# Shaping a nanobody around a target proline

A loop proline, set among glutamates and small hydrophobic side chains, marked this site on a cyclic nucleotide-binding domain-containing protein from an Acidobacteriota bacterium. The binder was a nanobody, numbered sequentially along its chain. All structures and outcomes here were computed, and none was measured in a laboratory.

Target sequence: MLTVLEKVEILQKVPLFRDVPTESLARIAAIAQEVALEPRKVLYKENAAADTMFVVLEGEISLVANGQERQKLGPHRVAGALALLASTPQPESAVALLPTVALEIDQQEFHDVMADDFNVTRGILRAVIRQMSAESQG

Starting nanobody: EVQLVESGGGLVQPGGSLRLSCVGSGRTDRIYVMGWYRQAPGQEPEFLARIWRTGNTNYADSVKGRFTISRDLAKSTVYLQMDYLKPEDTAVYYCNAVDRKTKSEAWGQGTQVTVSS

Folding the sequences together gives this model.
């Protein structure tokens, strides 16, 4: 079982949280629950409501749309973040490929953290904008 | 590469207990998860239990409450404590490890467990 400090150290390595101050990451760590996922476990399905997101600690998650694998996510990558933030249906199914441990974060709890700590919201916005800028240039 | 060696199998009466050990050697620094499977003659391999380097564990429903996985990181060893053994637990028990970098699996040669009166 990871401590809050250990969870913060992991979250610091996640690109989505790169610009979130350490104190604010502790609030995210406090709502993050460790889950162990067997191979072939479906975390969520394409077009389902965006109720959760998963930060990979160890293992690998496949993102699948229309029967085709779009991406594989290893440690420190996040499944389901954009749909969770936008409250839109998931664009892809997420399936564990290997024995996987992740941090599961509930949508409502995460939205509450964002509402209570603008440094979380600002850090995430900066990360999303940075990603959007990189995609348009490249 | 990682080499895995199981031990601790044997003949035991129904209701008895055994503790299996799996000692890893070689590139154990890249192993993120280790686990136990079993296979009886003519059957598909069955997952039993797994332990991640983080300390998280997972168990098959068939053995939950009777089997306990544990580890000693300093010795690169994983254990399977098996209690209240039944004749249907008779099988060859295999240790498994997954390399975080290559994603490949390593398997031991197995240890026989026989539960019989």
């Amino acid at each position: 079982m990871l401590t809050v400090l250990e969870k913060v150290e992991i979250l610091q390595k996640v690109p989505l949280f790169r610009d979130v101050p350490t104190e604010s990451l502790a609030r995210i760590a406090a709502i993050a629950q460790e889950v162990a996922l067997e191979p072939r476990k479906v975390l969520y399905k394409e077009n389902a409501a965006a109720d959760t997101m998963f930060v990979v600690l160890e293992g690998e998650i496949s993102l699948v749309a229309n029967g085709q694998e779009r991406q594989k996510l290893g440690p420190h990558r996040v499944a389901g973040a954009l749909a969770l933030l936008a409250s839109t249906p998931q664009p892809e199914s997420a399936v564990a490929l290997l024995p996987t441990v992740a941090l599961e974060i509930d949508q409502q709890e995460f939205h509450d953290v964002m509402a209570d700590d603008f440094n979380v919201t600002r850090g995430i916005l900066r990360a999303v904008i940075r990603q959007m800028s990189a995609e348009s240039q490249g | 590469e990682v080499q895995l060696v199981e031990s601790g199998g044997g003949l035991v009466q129904p209701g008895g207990s055994l503790r299996l050990s799996c000692v890893g050697s070689g590139r154990t620094d890249r192993i993120y998860v280790m686990g136990w499977y079993r296979q009886a003659p003519g059957q598909e391999p069955e997952f039993l239990a797994r332990i991640w380097r983080t300390g998280n564990t997972n168990y098959a429903d068939s053995v939950k409450g009777r089997f306990t996985i544990s580890r000693d990181l300093a010795k690169s060893t994983v254990y399977l404590q098996m209690d209240y053994l039944k004749p249907e637990d008779t099988a060859v028990y295999y240790c498994n490890a997954v390399d975080r970098k290559t994603k490949s699996e390593a398997w031991g040669q197995g240890t026989q467990v026989t539960v019989s009166s």

Each design was compared with the parent sequence, the best one found up to that point.

## Design 1: Val33Ile, Trp52Ile and Arg100Tyr

Val33 in CDR1 rested on the target's Pro99, Trp52 in CDR2 covered target Ala36, Pro99, Thr100 and Val101, and Arg100 in CDR3 formed a salt bridge with target Glu58. The edited binder was predicted to bind far more loosely. No reliable pose emerged, and the three edits could not be judged separately.

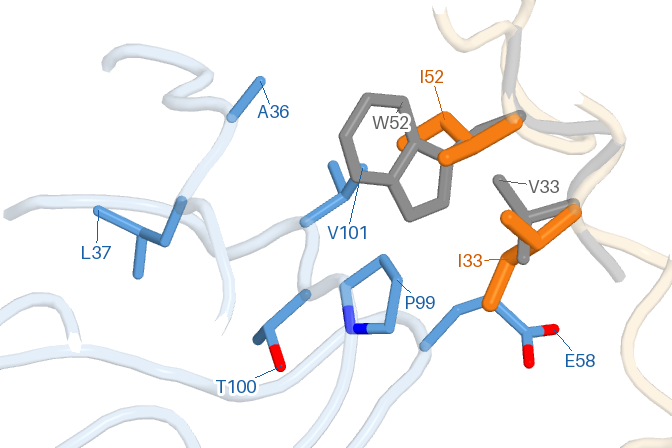
Trp52Ile and Val33Ile are laid onto the parent's pose near target Ala36 and Pro99 to Val101, with old side chains gray, new ones orange and target residues blue. These views use one predicted model apiece and draw its polar contacts as dashes; the text goes by what most predictions agree on, which may be fewer bonds.

## Design 2: Arg50Ser

Arg50 in CDR2 paired with the target's Glu38 and leaned on its Pro99. The outcome was a large predicted loss of binding. The complex could not be modelled with confidence, suggesting that this parent depended on the arginine's charge or reach.

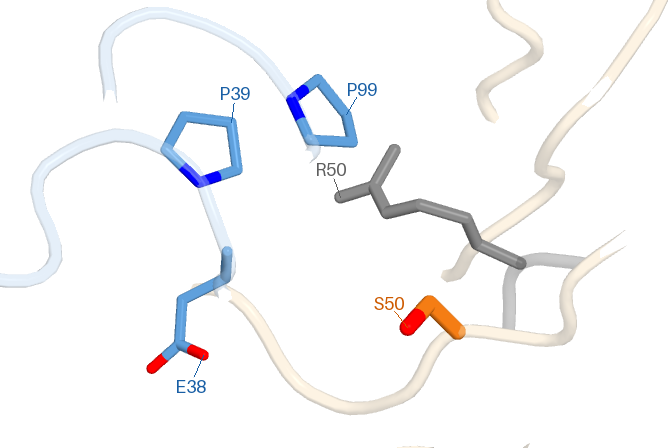
Arg50Ser is shown with target Glu38, Pro39 and Pro99.

## Design 3: Arg50Ser and Thr57Pro

The same arginine edit was joined by one at Thr57, a CDR2 residue that grazed target Ala36. The pair sharply lowered predicted affinity. Again there was no dependable pose, and since Arg50Ser alone had done as much, the proline's effect remained unknown.

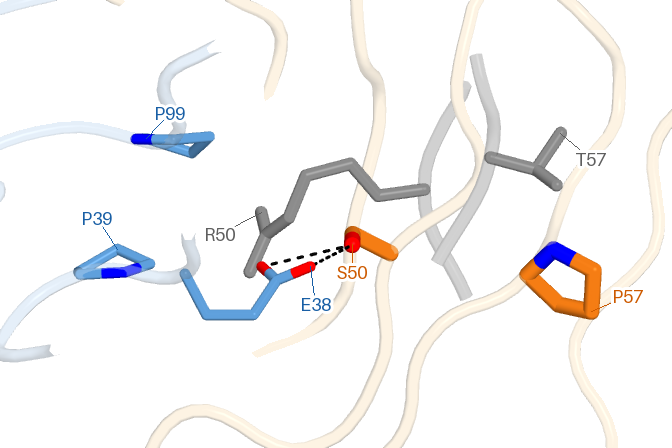
Arg50Ser, from the design with Thr57Pro, is shown near target Glu38, Pro39 and Pro99.

## Design 4: Trp52Phe

Trp52 lay across the target's Ala36, Pro99, Thr100 and Val101. With phenylalanine there, the nanobody was predicted to bind far more tightly, and this became the parent sequence.

Phe52 kept all four contacts, while binder Phe47, Arg50 and Asn58 lost theirs with target Glu38. The smaller ring probably fitted this shallow, largely nonpolar patch better, making even the salt bridge dispensable.

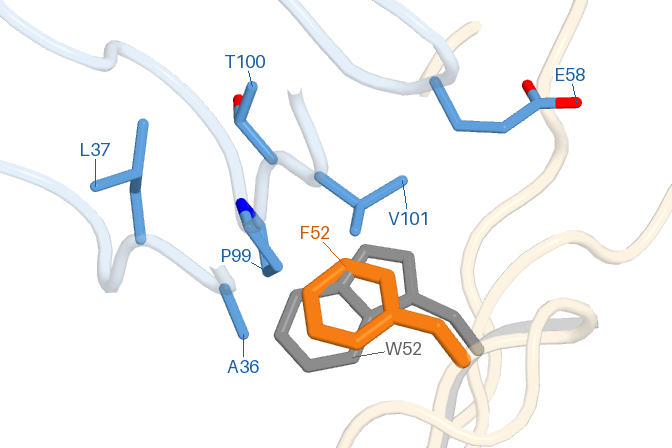
Trp52Phe is shown with target Ala36, Leu37, Glu58 and Pro99 to Val101.

## Design 5: Arg50Ser and Ser104Glu

Arg50 now touched only target Pro99, and Ser104 in CDR3 had no steady partner. The outcome was no real change in predicted binding, so the parent stayed.

Ser50 scarcely reached Pro99, and Glu104 made no lasting contact. The binder's framework Tyr37 and Phe47 settled onto target Pro39, and Phe47 also onto Glu38, but Phe52 left target Ala36 and Lys103 lost its salt bridge to target Glu60. Arginine was apparently easier to remove once it no longer paired with Glu38.

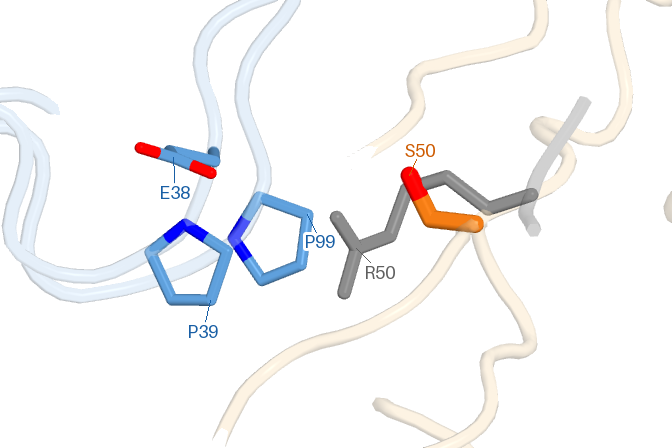
Arg50Ser is shown beside target Glu38, Pro39 and Pro99.

## Design 6: Arg50Lys and Asn56Leu

Arg50 rested on target Pro99, while Asn56 in CDR2 hydrogen-bonded to target Glu34 and touched Val101. These edits greatly lowered predicted affinity.

Lys50 restored the salt bridge to target Glu38, and Leu56 spread over target Glu34, Val35, Ala36 and Val101. Binder Thr54 and Asn58 also gained hydrogen bonds. The added contacts did not explain the loss.

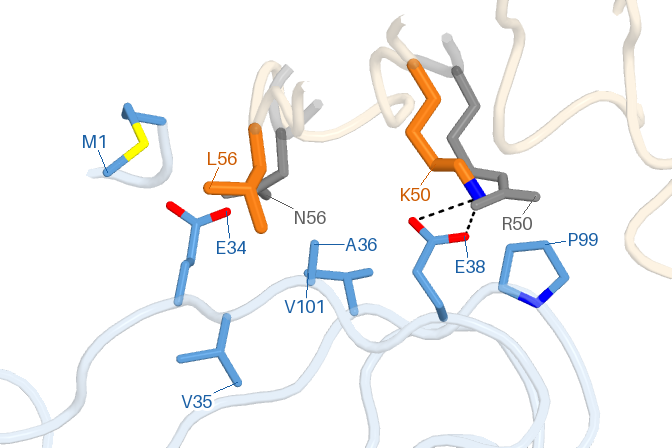
Asn56Leu and Arg50Lys are shown with target Glu34 to Ala36, Glu38, Pro99 and Val101.

## Design 7: Arg50Tyr and Thr54Ser

Besides the arginine on target Pro99, this design changed Thr54 in CDR2, whose backbone hydrogen-bonded to that of target Met1. It was predicted to bind more loosely.

Tyr50 touched target Pro39 and Pro99, and binder Phe47 reached target Glu38 and Pro39. However, Ser54 had no stable contact, and binder Lys103 lost its salt bridge. Either edit could have been responsible.

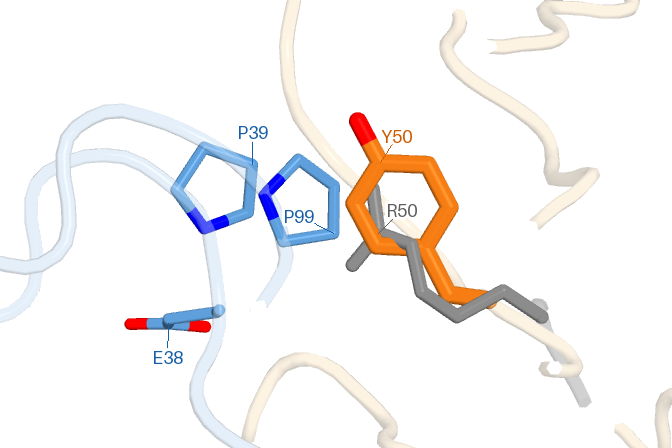
Arg50Tyr is shown with target Glu38, Pro39 and Pro99.

## Design 8: Phe52Gly and Asn56Leu

Phe52 covered target Ala36 and Pro99 to Val101, and Asn56 touched target Glu34 and Val101. The outcome was a large predicted loss of binding, with no trustworthy pose. Removing the ring plausibly emptied the middle of the interface, although Leu56 had already appeared in another poor design.

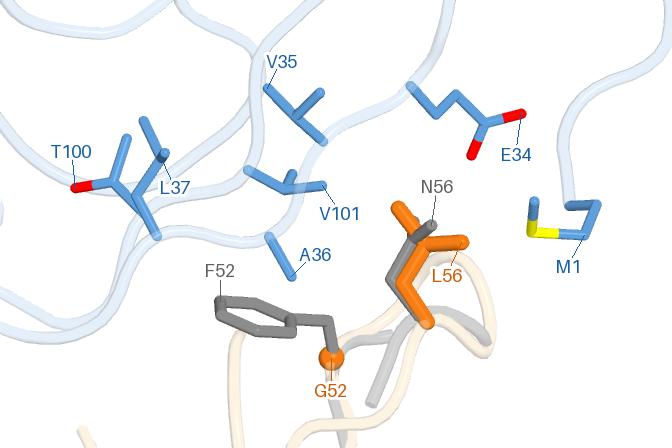
Asn56Leu and Phe52Gly are laid onto the parent's pose near target Glu34 to Leu37, Thr100 and Val101.

## Design 9: Ser104Glu

Ser104 made no steady contact with the target. Editing it alone left predicted affinity essentially unchanged, and the parent was retained. The glutamate found no partner either, so its charge probably lay too far from the acidic site to matter.

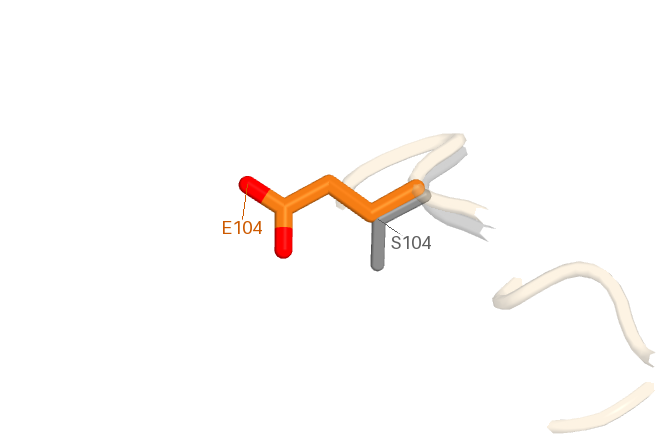
Ser104Glu is shown with no target residue near enough to draw.

## Design 10: Lys103Tyr

Lys103 in CDR3 lay against target Glu60 and Leu98 and formed a salt bridge with the glutamate. The tyrosine version was predicted to bind more loosely.

Tyr103 touched both residues and hydrogen-bonded to the backbone of target Gly59. A flexible, positive side chain seemed to suit this acidic edge better than a neutral ring.

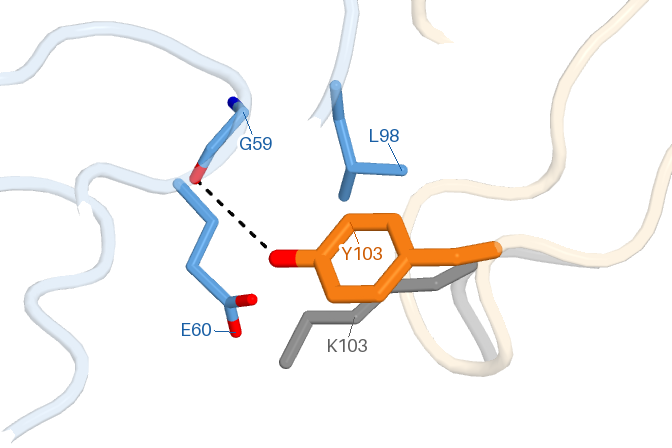
Lys103Tyr is shown with target Gly59, Glu60 and Leu98.

## Design 11: Arg50Ser and Asn58Ile

Arg50 rested on target Pro99, and Asn58 in CDR2 hydrogen-bonded to the backbone of target Ala36. The outcome was a predicted gain in binding, and both edits entered the parent sequence.

Ser50 touched Pro99, Ile58 lay along target Ala36, Leu37 and Glu38, and binder Phe47 met target Glu38 and Pro39. As in design 5, Phe52 left Ala36 and Lys103 lost its salt bridge, here while gaining contact with target Gly59. Because that earlier Ser50 design had been neutral, isoleucine's nonpolar packing was the likelier source of improvement, at least alongside serine.

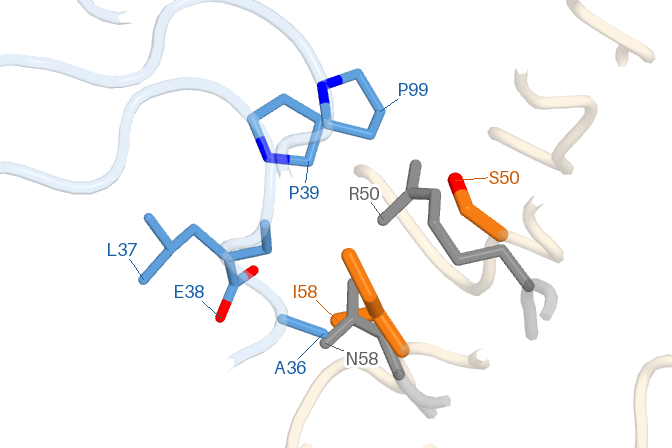
Asn58Ile and Arg50Ser are shown with target Ala36 to Pro39 and Pro99.

## Design 12: Met34Arg and Ser104Glu

Neither the binder's Met34 in CDR1 nor its Ser104 touched the target steadily. The edits kept predicted affinity about the same and were not adopted. Both new side chains also stayed out of the interface, which probably explained their lack of effect.

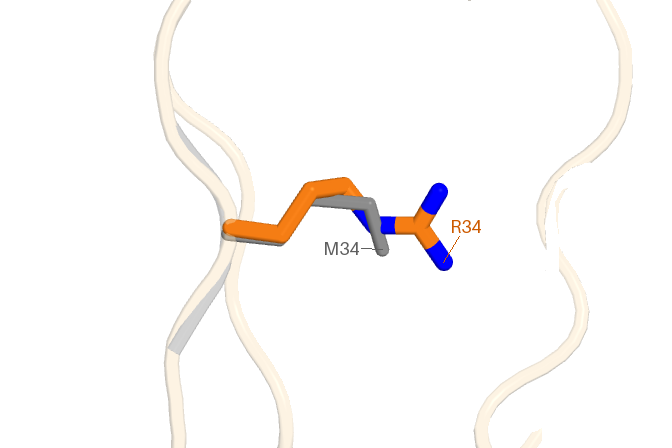
Met34Arg is shown with no target residue within drawing distance.

## Design 13: Asn56His and Lys103Trp

Asn56 touched target Glu34 and Val101, while Lys103 spanned target Gly59, Glu60 and Leu98. This binder was predicted to bind far more loosely.

His56 hydrogen-bonded to target Glu58 instead, and Trp103 kept only Leu98. Binder Tyr32 found new contacts, but both it and Val33 lost hold of target Pro99. One or both rings may have pushed the nanobody out of register.

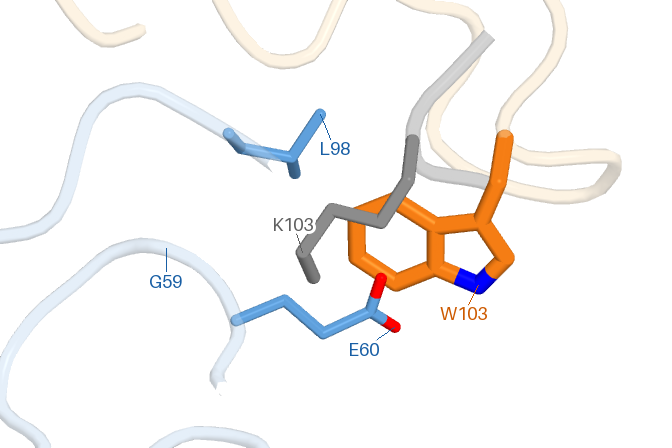
Lys103Trp is shown beside target Gly59, Glu60 and Leu98.

## Design 14: Met34Arg, Ser50Val and Asn56Ile

Binder Met34 lay outside the interface, Ser50 touched target Pro99, and Asn56 met target Glu34 and Val101. The outcome was a gain in predicted binding, and all three edits were carried forward.

Val50 rested on Pro99, Ile56 kept Val101 without the Glu34 hydrogen bond, and binder Tyr37 reached target Pro39. Arg34 still touched nothing steadily. Compact, beta-branched side chains may have suited these nonpolar spots, which could distinguish Ile56 from the earlier leucine, but no edit was isolated.

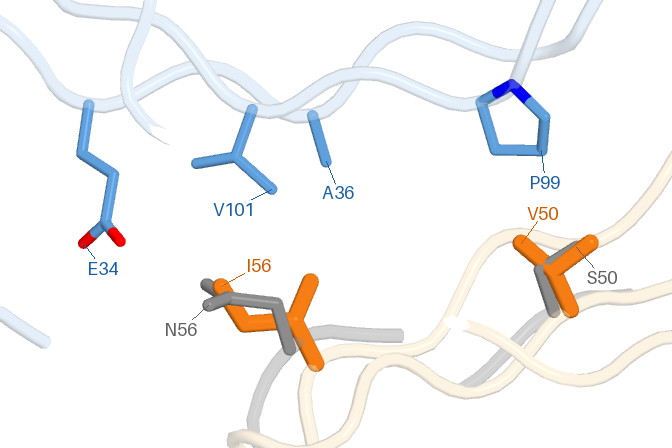
Asn56Ile and Ser50Val are shown with target Glu34, Ala36, Pro99 and Val101.

## Design 15: Val98Gly

The binder's Val98 in CDR3 only brushed the target's Leu98. The edit lowered predicted affinity and was not kept. Glycine gave up that light contact and may also have made the loop more flexible.

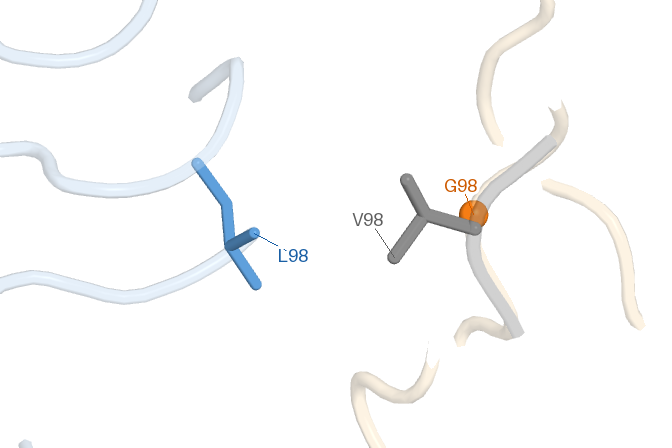
Val98Gly is shown beside target Leu98.

## What the predictions favored

Design 14 was the best overall, carrying Met34Arg, Arg50Val, Trp52Phe, Asn56Ile and Asn58Ile. Its interface was modelled confidently, and its predicted binding far exceeded that of the start.

Final nanobody: EVQLVESGGGLVQPGGSLRLSCVGSGRTDRIYVRGWYRQAPGQEPEFLAVIFRTGITIYADSVKGRFTISRDLAKSTVYLQMDYLKPEDTAVYYCNAVDRKTKSEAWGQGTQVTVSS

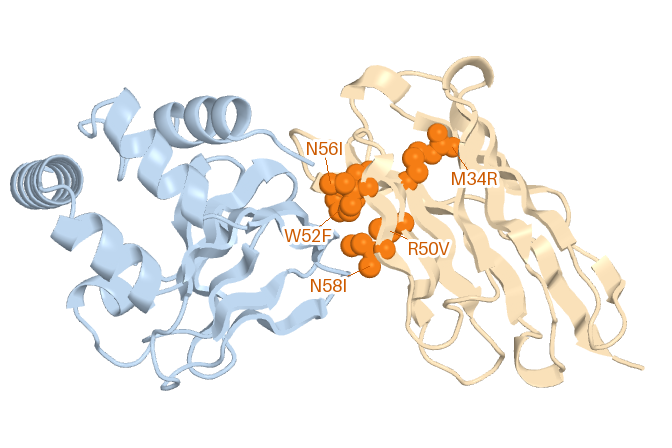
The final complex is shown with the target pale blue, the binder pale orange and the changed side chains as orange spheres.

The predictions favored a snug, mostly nonpolar surround for the target's Pro99. Binder Val33, Val50 and Phe52 packed against it, and Tyr32 hydrogen-bonded to its backbone. Phenylalanine at 52 was the clearest single improvement. Isoleucines at binder positions 56 and 58 covered target Val101 and Ala36 to Glu38, respectively, while framework Tyr37 and Phe47 met target Pro39. At the acidic edge, binder Arg100 and Lys103 lay against target Glu58 and Glu60, though neither retained its salt bridge.

The predictions argued against rings at binder position 103, glycine at 98, and shortening Arg50 while Trp52 remained. Designs with isoleucine or glycine at 52, or leucine or histidine at 56, also fared poorly, though always with other edits. Close fit appeared to matter more than added charge pairs.